A nanobody against a DUF465 domain-containing protein

The target is a DUF465 domain-containing protein from Roseobacteraceae, possibly a single domain of it: MSHVPHELAEDFPAQSDLIGRLSAEDPDFASLAEEYSTLNVRVYQADTYERPMEDLAEHELKKRRAFLKDEIYRRLVEA

The starting nanobody, numbered sequentially along its chain, is: QVQLQESGGGLVQAGGSLRLSCAASGRTFNDYEFGWFRQAPGTEREFVAAIIAKIDFAYYADSVKGRFTISIDKAKNTVYLQMNSLKPEDTAVYYCAANNILYGKGYFDYWGQGTQVTVSS

A model of the two together, with the target as the first chain:
Amino acid sequence: MSHVPHELAEDFPAQSDLIGRLSAEDPDFASLAEEYSTLNVRVYQADTYERPMEDLAEHELKKRRAFLKDEIYRRLVEA
Amino acid sequence: QVQLQESGGGLVQAGGSLRLSCAASGRTFNDYEFGWFRQAPGTEREFVAAIIAKIDFAYYADSVKGRFTISIDKAKNTVYLQMNSLKPEDTAVYYCAANNILYGKGYFDYWGQGTQVTVSS
């Protein structure tokens, strides 16, 4: 099975320890990270297994993922 | 495994509203993405809306945005489709479907039997 790309620790390697700590200590950050991870897996499934009937919906998933990634980054630089 | 049972279909006049329900039985409702699809005679099945239960995230086909709302009630293991401002073009058999986010490959592998929605002018 191919590795799921764009996991938070891969995209923010310098903040890997901080991501872990905030996920354990801050419920709002944990919710953001969980939503990102869930969407990331779903986008991976859509990209990997190609389902034409869901292609229009994939844009919505990717937009939300990008928004969450930006919000997570802002939280990481503020910590 | 999840089993799906739709209800709430019927005949309605254009401009009217209807709410479909999809009862989900089986384990771990929160592990699923639920969707509504529709098919009119002589056409291919069309995506309508979906919701990822764990994170309560919904998304829609462009043709129904602003008119239809998908939602869930986790306490009742039920998925809803609220359909407002209905048009004759919305006439179809509506299917509830499910995709297991944890173990699935992004396919909606579980399907209900369908419920007929007819919108008269």
């Amino acid at each position: 099975m191919s590795h799921v790309p764009h996991e938070l620790a891969e995209d923010f390697p310098a903040q890997s320890d901080l991501i872990g700590r905030l996920s354990a200590e801050d419920p709002d950050f944990a919710s953001l990270a969980e939503e990102y991870s869930t969407l990331n897996v779903r986008v991976y499934q859509a990209d990997t297994y190609e389902r034409p009937m869901e292609d229009l919906a994939e844009h919505e998933l990717k937009k939300r993922r990008a928004f969450l990634k930006d919000e997570i980054y802002r939280r990481l630089v503020e910590a | 495994q999840v089993q799906l049972q739709e209800s709430g279909g019927g005949l309605v006049q254009a401009g009217g509203s209807l709410r479909l329900s999809c009862a989900a039985s089986g384990r771990t409702f929160n592990d699923y993405e639920f969707g509504w699809f529709r098919q009119a005679p002589g056409t291919e099945r069309e995506f309508v809306a979906a919701i990822i239960a764990k994170i309560d995230f919904a998304y829609y086909a462009d043709s129904v945005k602003g008119r239809f709302t998908i939602s869930i009630d986790k306490a009742k293991n039920t998925v809803y489709l609220q359909m407002n401002s209905l048009k004759p073009e919305d006439t179809a058999v509506y299917y509830c479907a499910a995709n297991n986010i944890l173990y699935g490959k992004g396919y909606f592998d579980y399907w209900g039997q369908g419920t007929q929605v007819t919108v008269s002018s």

Every structure and outcome here comes from a model's prediction of the complex, and none is measured.

The first candidate, K105V in CDR3, is about as likely to bind as the starting design, by the model. Valine rests against the target's Y49 as lysine does, which suggests that the contact needs no positive charge. The starting design remains the parent, the best design so far.

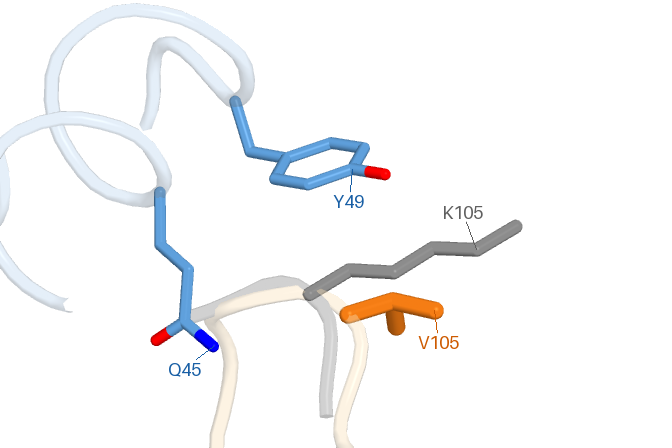
K105V beside target Q45 and Y49, with the old side chain gray, the new one orange and target residues blue. Only one of the repeated predictions is pictured each time, with dashes for its possible hydrogen bonds; the discussion ignores those that don't recur across predictions.

With I55P in CDR2, the model finds binding less likely. Isoleucine lies along a target helix, touching E35, T38 and L39, whereas the proline variant cannot be placed with confidence. Proline may offer too little nonpolar surface or bend the loop unfavorably. The parent keeps I55.

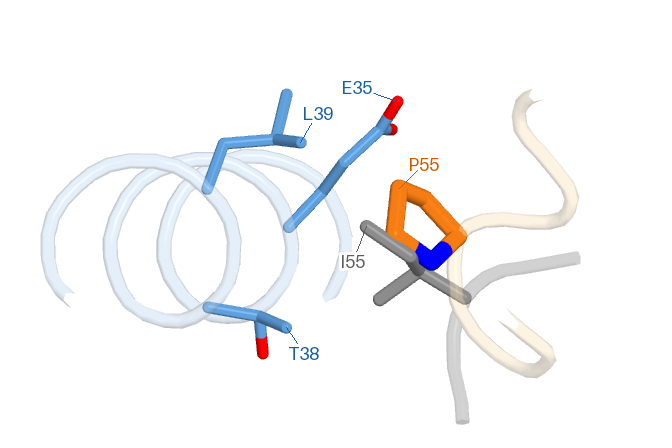
I55P with target E35, T38 and L39.

G106E in CDR3 makes binding more likely, by the model. The glycine backbone hydrogen-bonds to the target's R51, while the glutamate hardly reaches that residue, and binder D62 now sits near the like-charged target E54. These contacts do not explain the gain. The candidate becomes the parent.

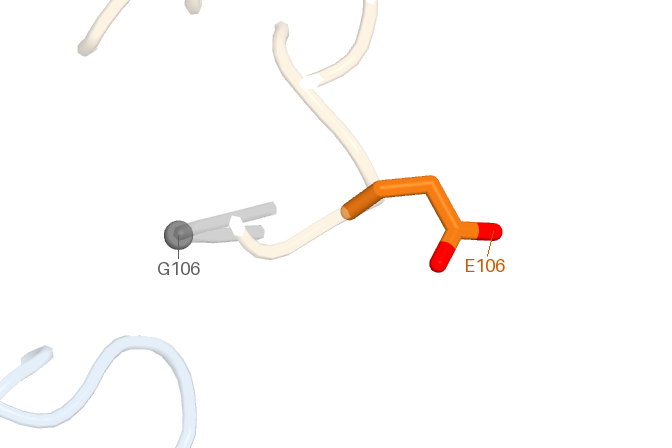
G106E, with the old binder laid onto the new pose and no target residue close enough to draw.

A candidate pairing K54R in CDR2 with N99L in CDR3 is predicted to be less likely to bind. Arginine keeps lysine's salt bridge to target E34 but not its contact with T38. Leucine gives up asparagine's hydrogen bond to target R51 and leans on R42 instead. The pose shifts, drawing the binder's framework F37 and F47 against target M53 and breaking the salt bridge from binder E33 to target R51. This candidate cannot separate the two swaps, and neither is kept.

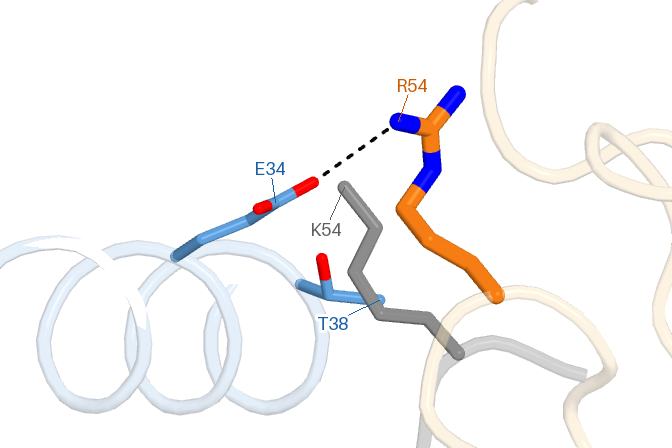
K54R with target E34 and T38.

Y59F in CDR2 together with L102Y in CDR3 lowers the modelled likelihood of binding. Phenylalanine still meets target M53 and A57 but lacks the hydroxyl that bonds to R42. Y102 trades leucine's nonpolar contact with target V41 for a hydrogen bond to T38. Binder I101 also leaves V41, and binder N99 loses its bond to target R51. Uncovering V41 may be part of the cost, though either swap could be responsible. Both are dropped.

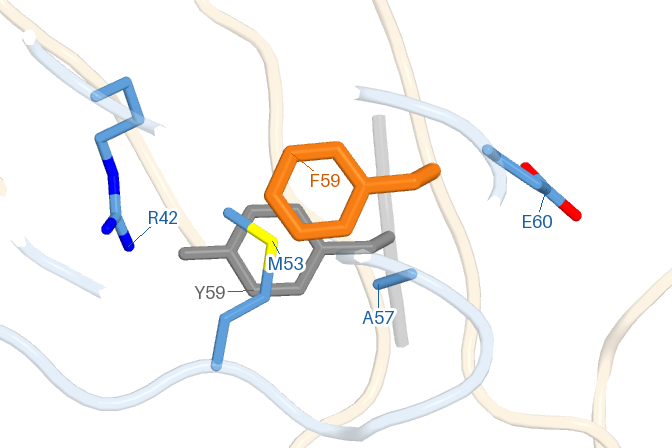
Y59F with target R42, M53, A57 and E60.

The model rates F57H in CDR2 far less likely to bind. Phenylalanine covers target A57, E60 and L61 on a helix, and with histidine there is no reliable placement. This patch probably needs a hydrophobic ring, which the smaller, more polar imidazole does not supply. F57 stays.

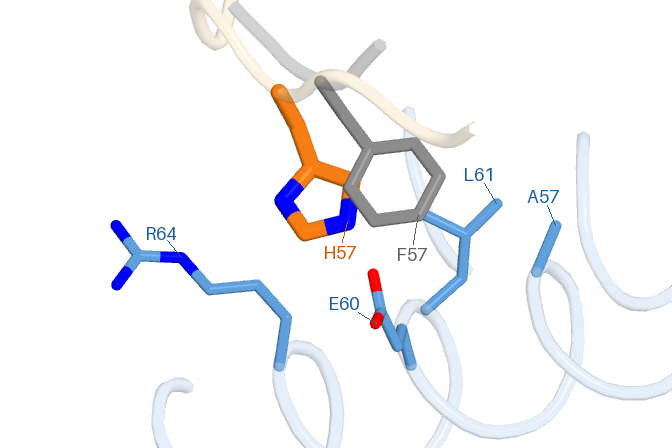
F57H with target A57, E60, L61 and R64.

I101V in CDR3 leaves the predicted chance of binding about unchanged. Valine retains the contact with target T38 and the backbone hydrogen bond to Q45, but no longer reaches V41, and binder N99 loses its bond to target R51. A slightly shorter nonpolar side chain seems tolerable. The parent stands.

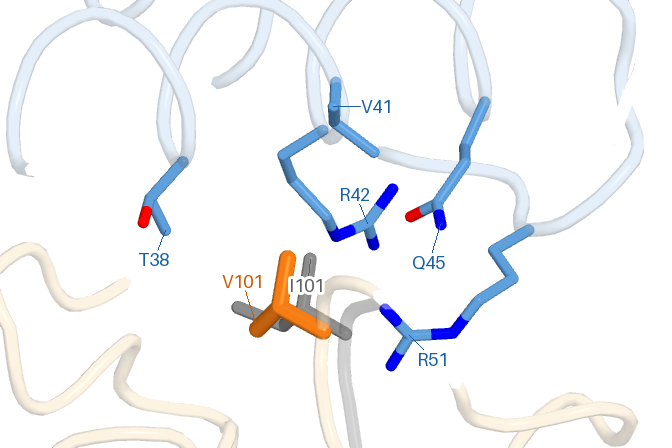
I101V with target T38, V41, R42, Q45 and R51.

Combining E33Q in CDR1 with Y59L makes binding far less likely, by the model. The glutamate forms salt bridges with target R42 and R51, while neutral glutamine keeps only a contact and hydrogen bond with R42. Leucine loses tyrosine's bond to R42 and spreads from target M53 and A57 onto E60 and L61. The pose moves, and binder I55 loses its backbone bond to target R64. Removing the charge between the arginines is a plausible cause, but it is not tested alone. Neither swap carries forward.

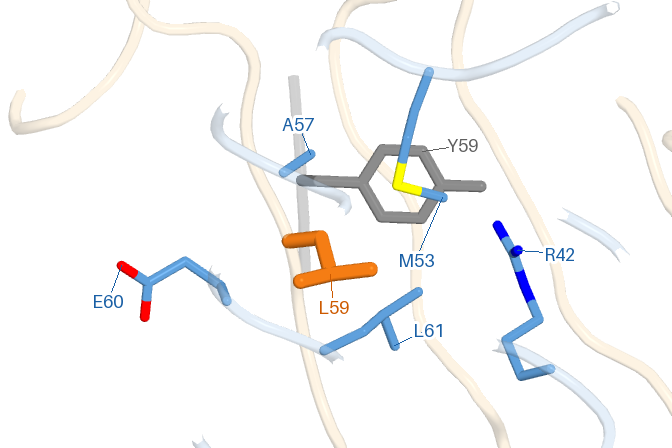
Y59L with target R42, M53, A57, E60 and L61.

N99S with L102F, both in CDR3, gives a candidate that the model considers more likely to bind. Serine only grazes target R51, to which asparagine hydrogen-bonds. Phenylalanine keeps leucine's contact with target V41 and extends to S37. Broader nonpolar coverage of this helix could account for the gain, although the swaps arrive together. Both enter the parent.

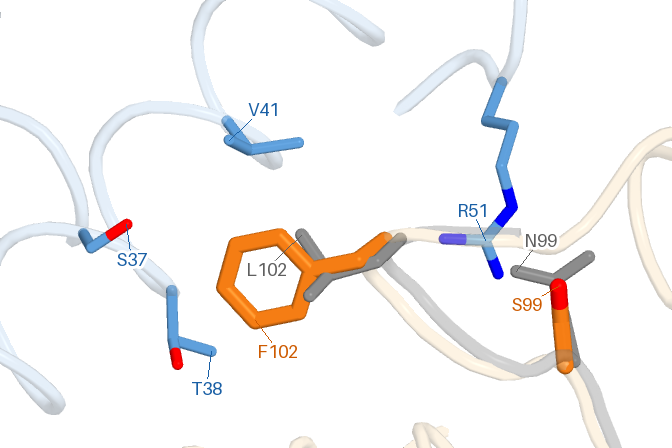
L102F and N99S with target S37, T38, V41 and R51.

Binding becomes less likely in the model with I101T. Threonine preserves the backbone bond to target Q45 but loses isoleucine's contacts with T38 and V41. Binder S99 and E106 gain hydrogen bonds to target R51, while binder Y107 stops resting against it. Since the similarly sized valine is tolerated on an earlier parent, polarity is the likelier problem. I101 is retained.

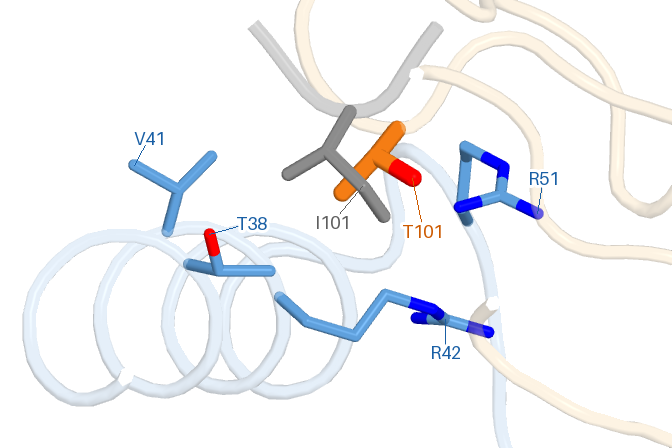
I101T with target T38, V41, R42 and R51.

K54R on its own is more likely to bind, by the model. Lysine already forms a salt bridge with target E34 and touches E35 and T38. Arginine keeps all this, lies more closely against E34 and adds a hydrogen bond to T38, as its broad guanidinium group allows. This points to N99L as the trouble in the earlier pairing, though the parent has changed since. R54 is carried forward.

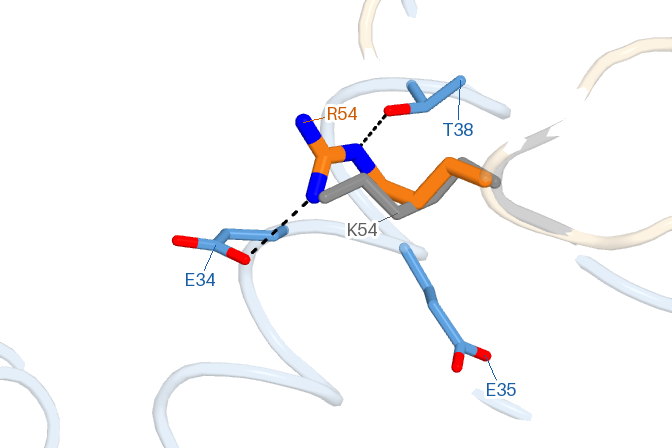
K54R with target E34, E35 and T38.

For I101P plus Y107Q, both in CDR3, the predicted likelihood of binding falls sharply. Proline keeps the backbone bond to target Q45 but leaves T38 and V41. Tyrosine lies against R51 and P52 in the target's loop and bonds to R51 through its backbone, whereas glutamine scarcely meets either. CDR3 thus loosens its hold on both helix and loop, and the pair is discarded.

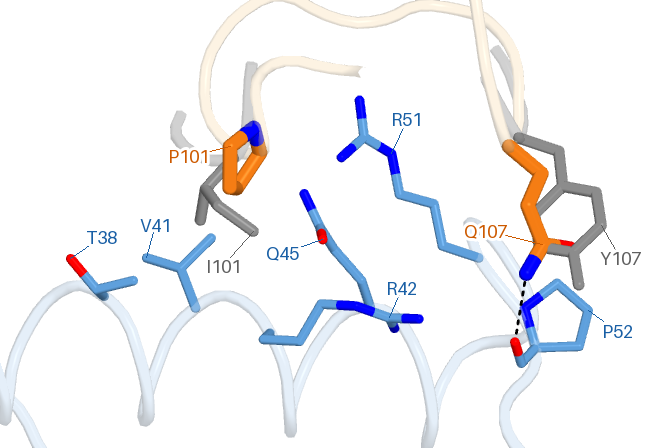
I101P and Y107Q with target T38, V41, R42, Q45, R51 and P52.

Y59H is about as likely to bind as the parent, in the model's estimate. Histidine stays against target M53 and A57 without tyrosine's hydrogen bond to R42. That bond therefore looks dispensable, and its loss is a weak explanation for the earlier candidates carrying Y59F or Y59L. The parent keeps tyrosine.

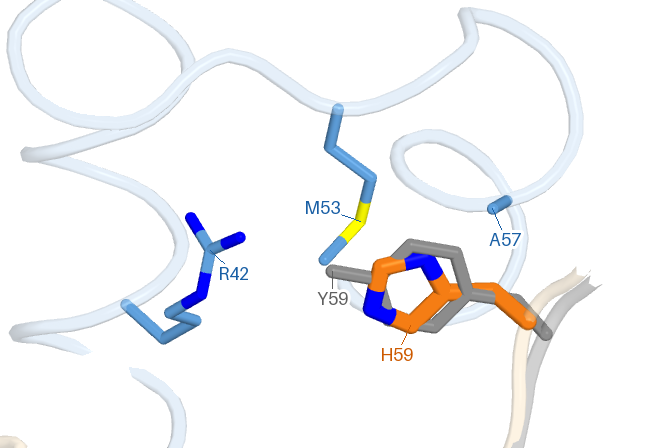
Y59H with target R42, M53 and A57.

Taken alone, I101P is far less likely to bind, by the model. The bond to target Q45 again survives while the contacts with T38 and V41 disappear, and binder F57 lifts off target A57. Proline may add backbone strain to the lost packing, which would explain why it fares worse than threonine. It is enough to account for the earlier drop, leaving the effect of Y107Q unknown. The swap is not kept.

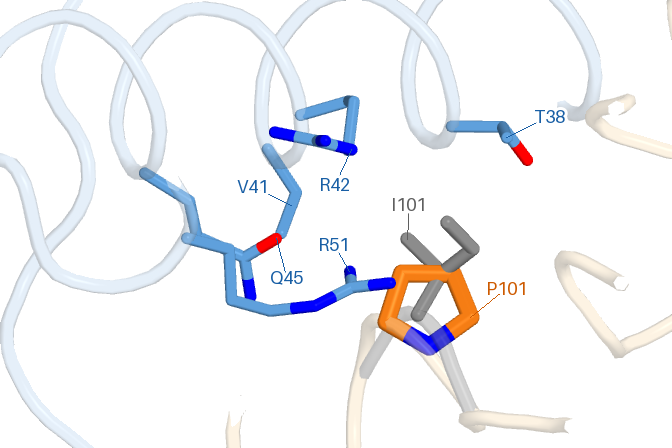
I101P with target T38, V41, R42, Q45 and R51.

I55R makes predicted binding much less likely. In the parent, isoleucine touches target E35 and L39 and makes a backbone hydrogen bond to R64. With arginine, the model settles on no trustworthy pose. Despite the acidic E35 nearby, a long charged side chain probably fits poorly between target L39 and the positive R64. Like the proline result, this argues for keeping isoleucine, and the parent does.

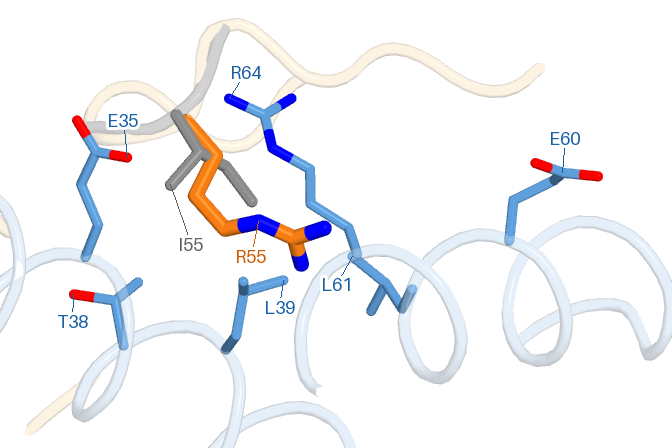
I55R laid onto the earlier design's pose, with target E35, T38, L39, E60, L61 and R64.

The R54P candidate is far less likely to bind, according to the model. Arginine's salt bridge to target E34, contact with E35 and hydrogen bond to T38 give way to a faint brush with T38. Binder I101 and F102 also lose their contacts with target V41 and S37, respectively. Proline has neither the charge nor the reach that this acidic stretch appears to need. R54 remains.

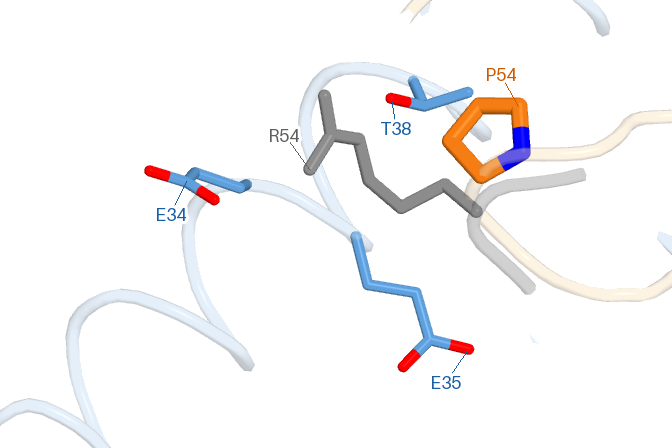
R54P with target E34, E35 and T38.

S99L and Y107L together leave the model much less inclined to predict binding. Serine has little contact with target R51, and its replacement turns to R42. L107 abandons tyrosine's hold on target R51 and P52 for M53 and E54. The pose shifts much as it does in the candidate with N99L, with binder F47 moving onto target M53 and L56, and binder E33 parting from target R51. The recurrence casts suspicion on leucine at 99 without clearing Y107L. The parent is unchanged.

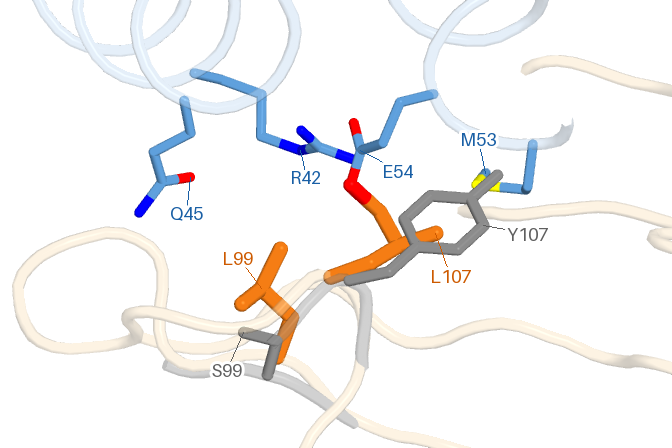
Y107L and S99L with target R42, Q45, M53 and E54, the old binder laid onto the new pose.

Y59H combined with S99N is more likely to bind, by the model. Histidine again keeps target M53 and A57 while dropping the bond to R42. Asparagine restores the hydrogen bond and close contact with target R51 that serine lacks, though binder I101 slips off target T38. Because Y59H alone makes little difference to this same parent, the gain probably comes from N99, at least alongside histidine. That in turn suggests L102F drives the earlier gain with N99S. Both swaps are kept.

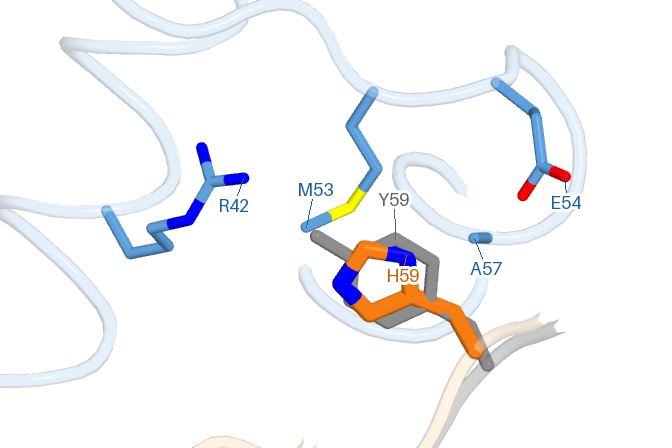
Y59H with target R42, M53, E54 and A57.

This candidate is the best overall, and the model finds it far more likely to bind than the start, with a confidently predicted interface. It carries K54R, Y59H, L102F and G106E, with position 99 back at asparagine.

Its sequence is: QVQLQESGGGLVQAGGSLRLSCAASGRTFNDYEFGWFRQAPGTEREFVAAIIARIDFAHYADSVKGRFTISIDKAKNTVYLQMNSLKPEDTAVYYCAANNIFYGKEYFDYWGQGTQVTVSS

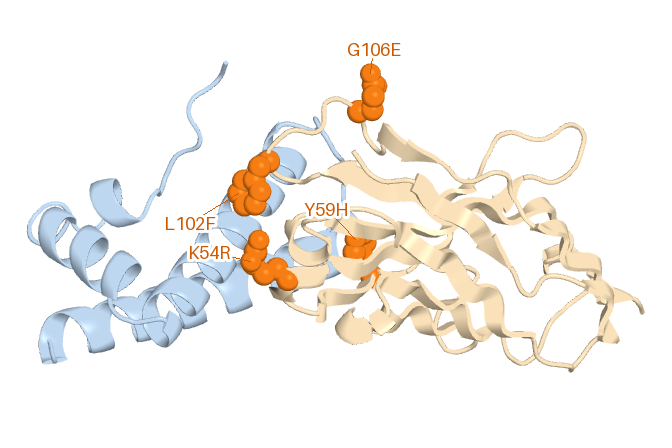
The final complex, with the target pale blue, the binder pale orange and side chains that differ from the start as orange spheres.

The predictions favor a binder that spans the target's two helical stretches and the loop between them. Along the first helix, they favor arginine at binder position 54, facing target E34, E35 and T38, and nonpolar side chains beside it: I55 against target L39, I101 or the tolerated valine near target T38 and V41, and probably F102 over target S37, T38 and V41. On the other helix, target L61 is best met by hydrophobic groups, with binder F57 looking essential and I52 alongside. Binder position 59 accepts tyrosine or histidine over target M53 and A57.

Around target R42 and R51, the favored arrangement is an acidic binder E33 bridging both, N99 hydrogen-bonding to R51, and an aromatic Y107 against R51 and P52, although E33 and Y107 are changed only in paired swaps. Glutamate at binder 106 is favored for reasons the contacts leave open, and position 105 takes lysine or valine.

The predictions argue against proline at binder 54, 55 or 101, arginine at 55, histidine at 57, threonine at 101 and, less certainly, leucine at 99. They give little reason to trade nonpolar coverage of the helices for extra hydrogen bonds.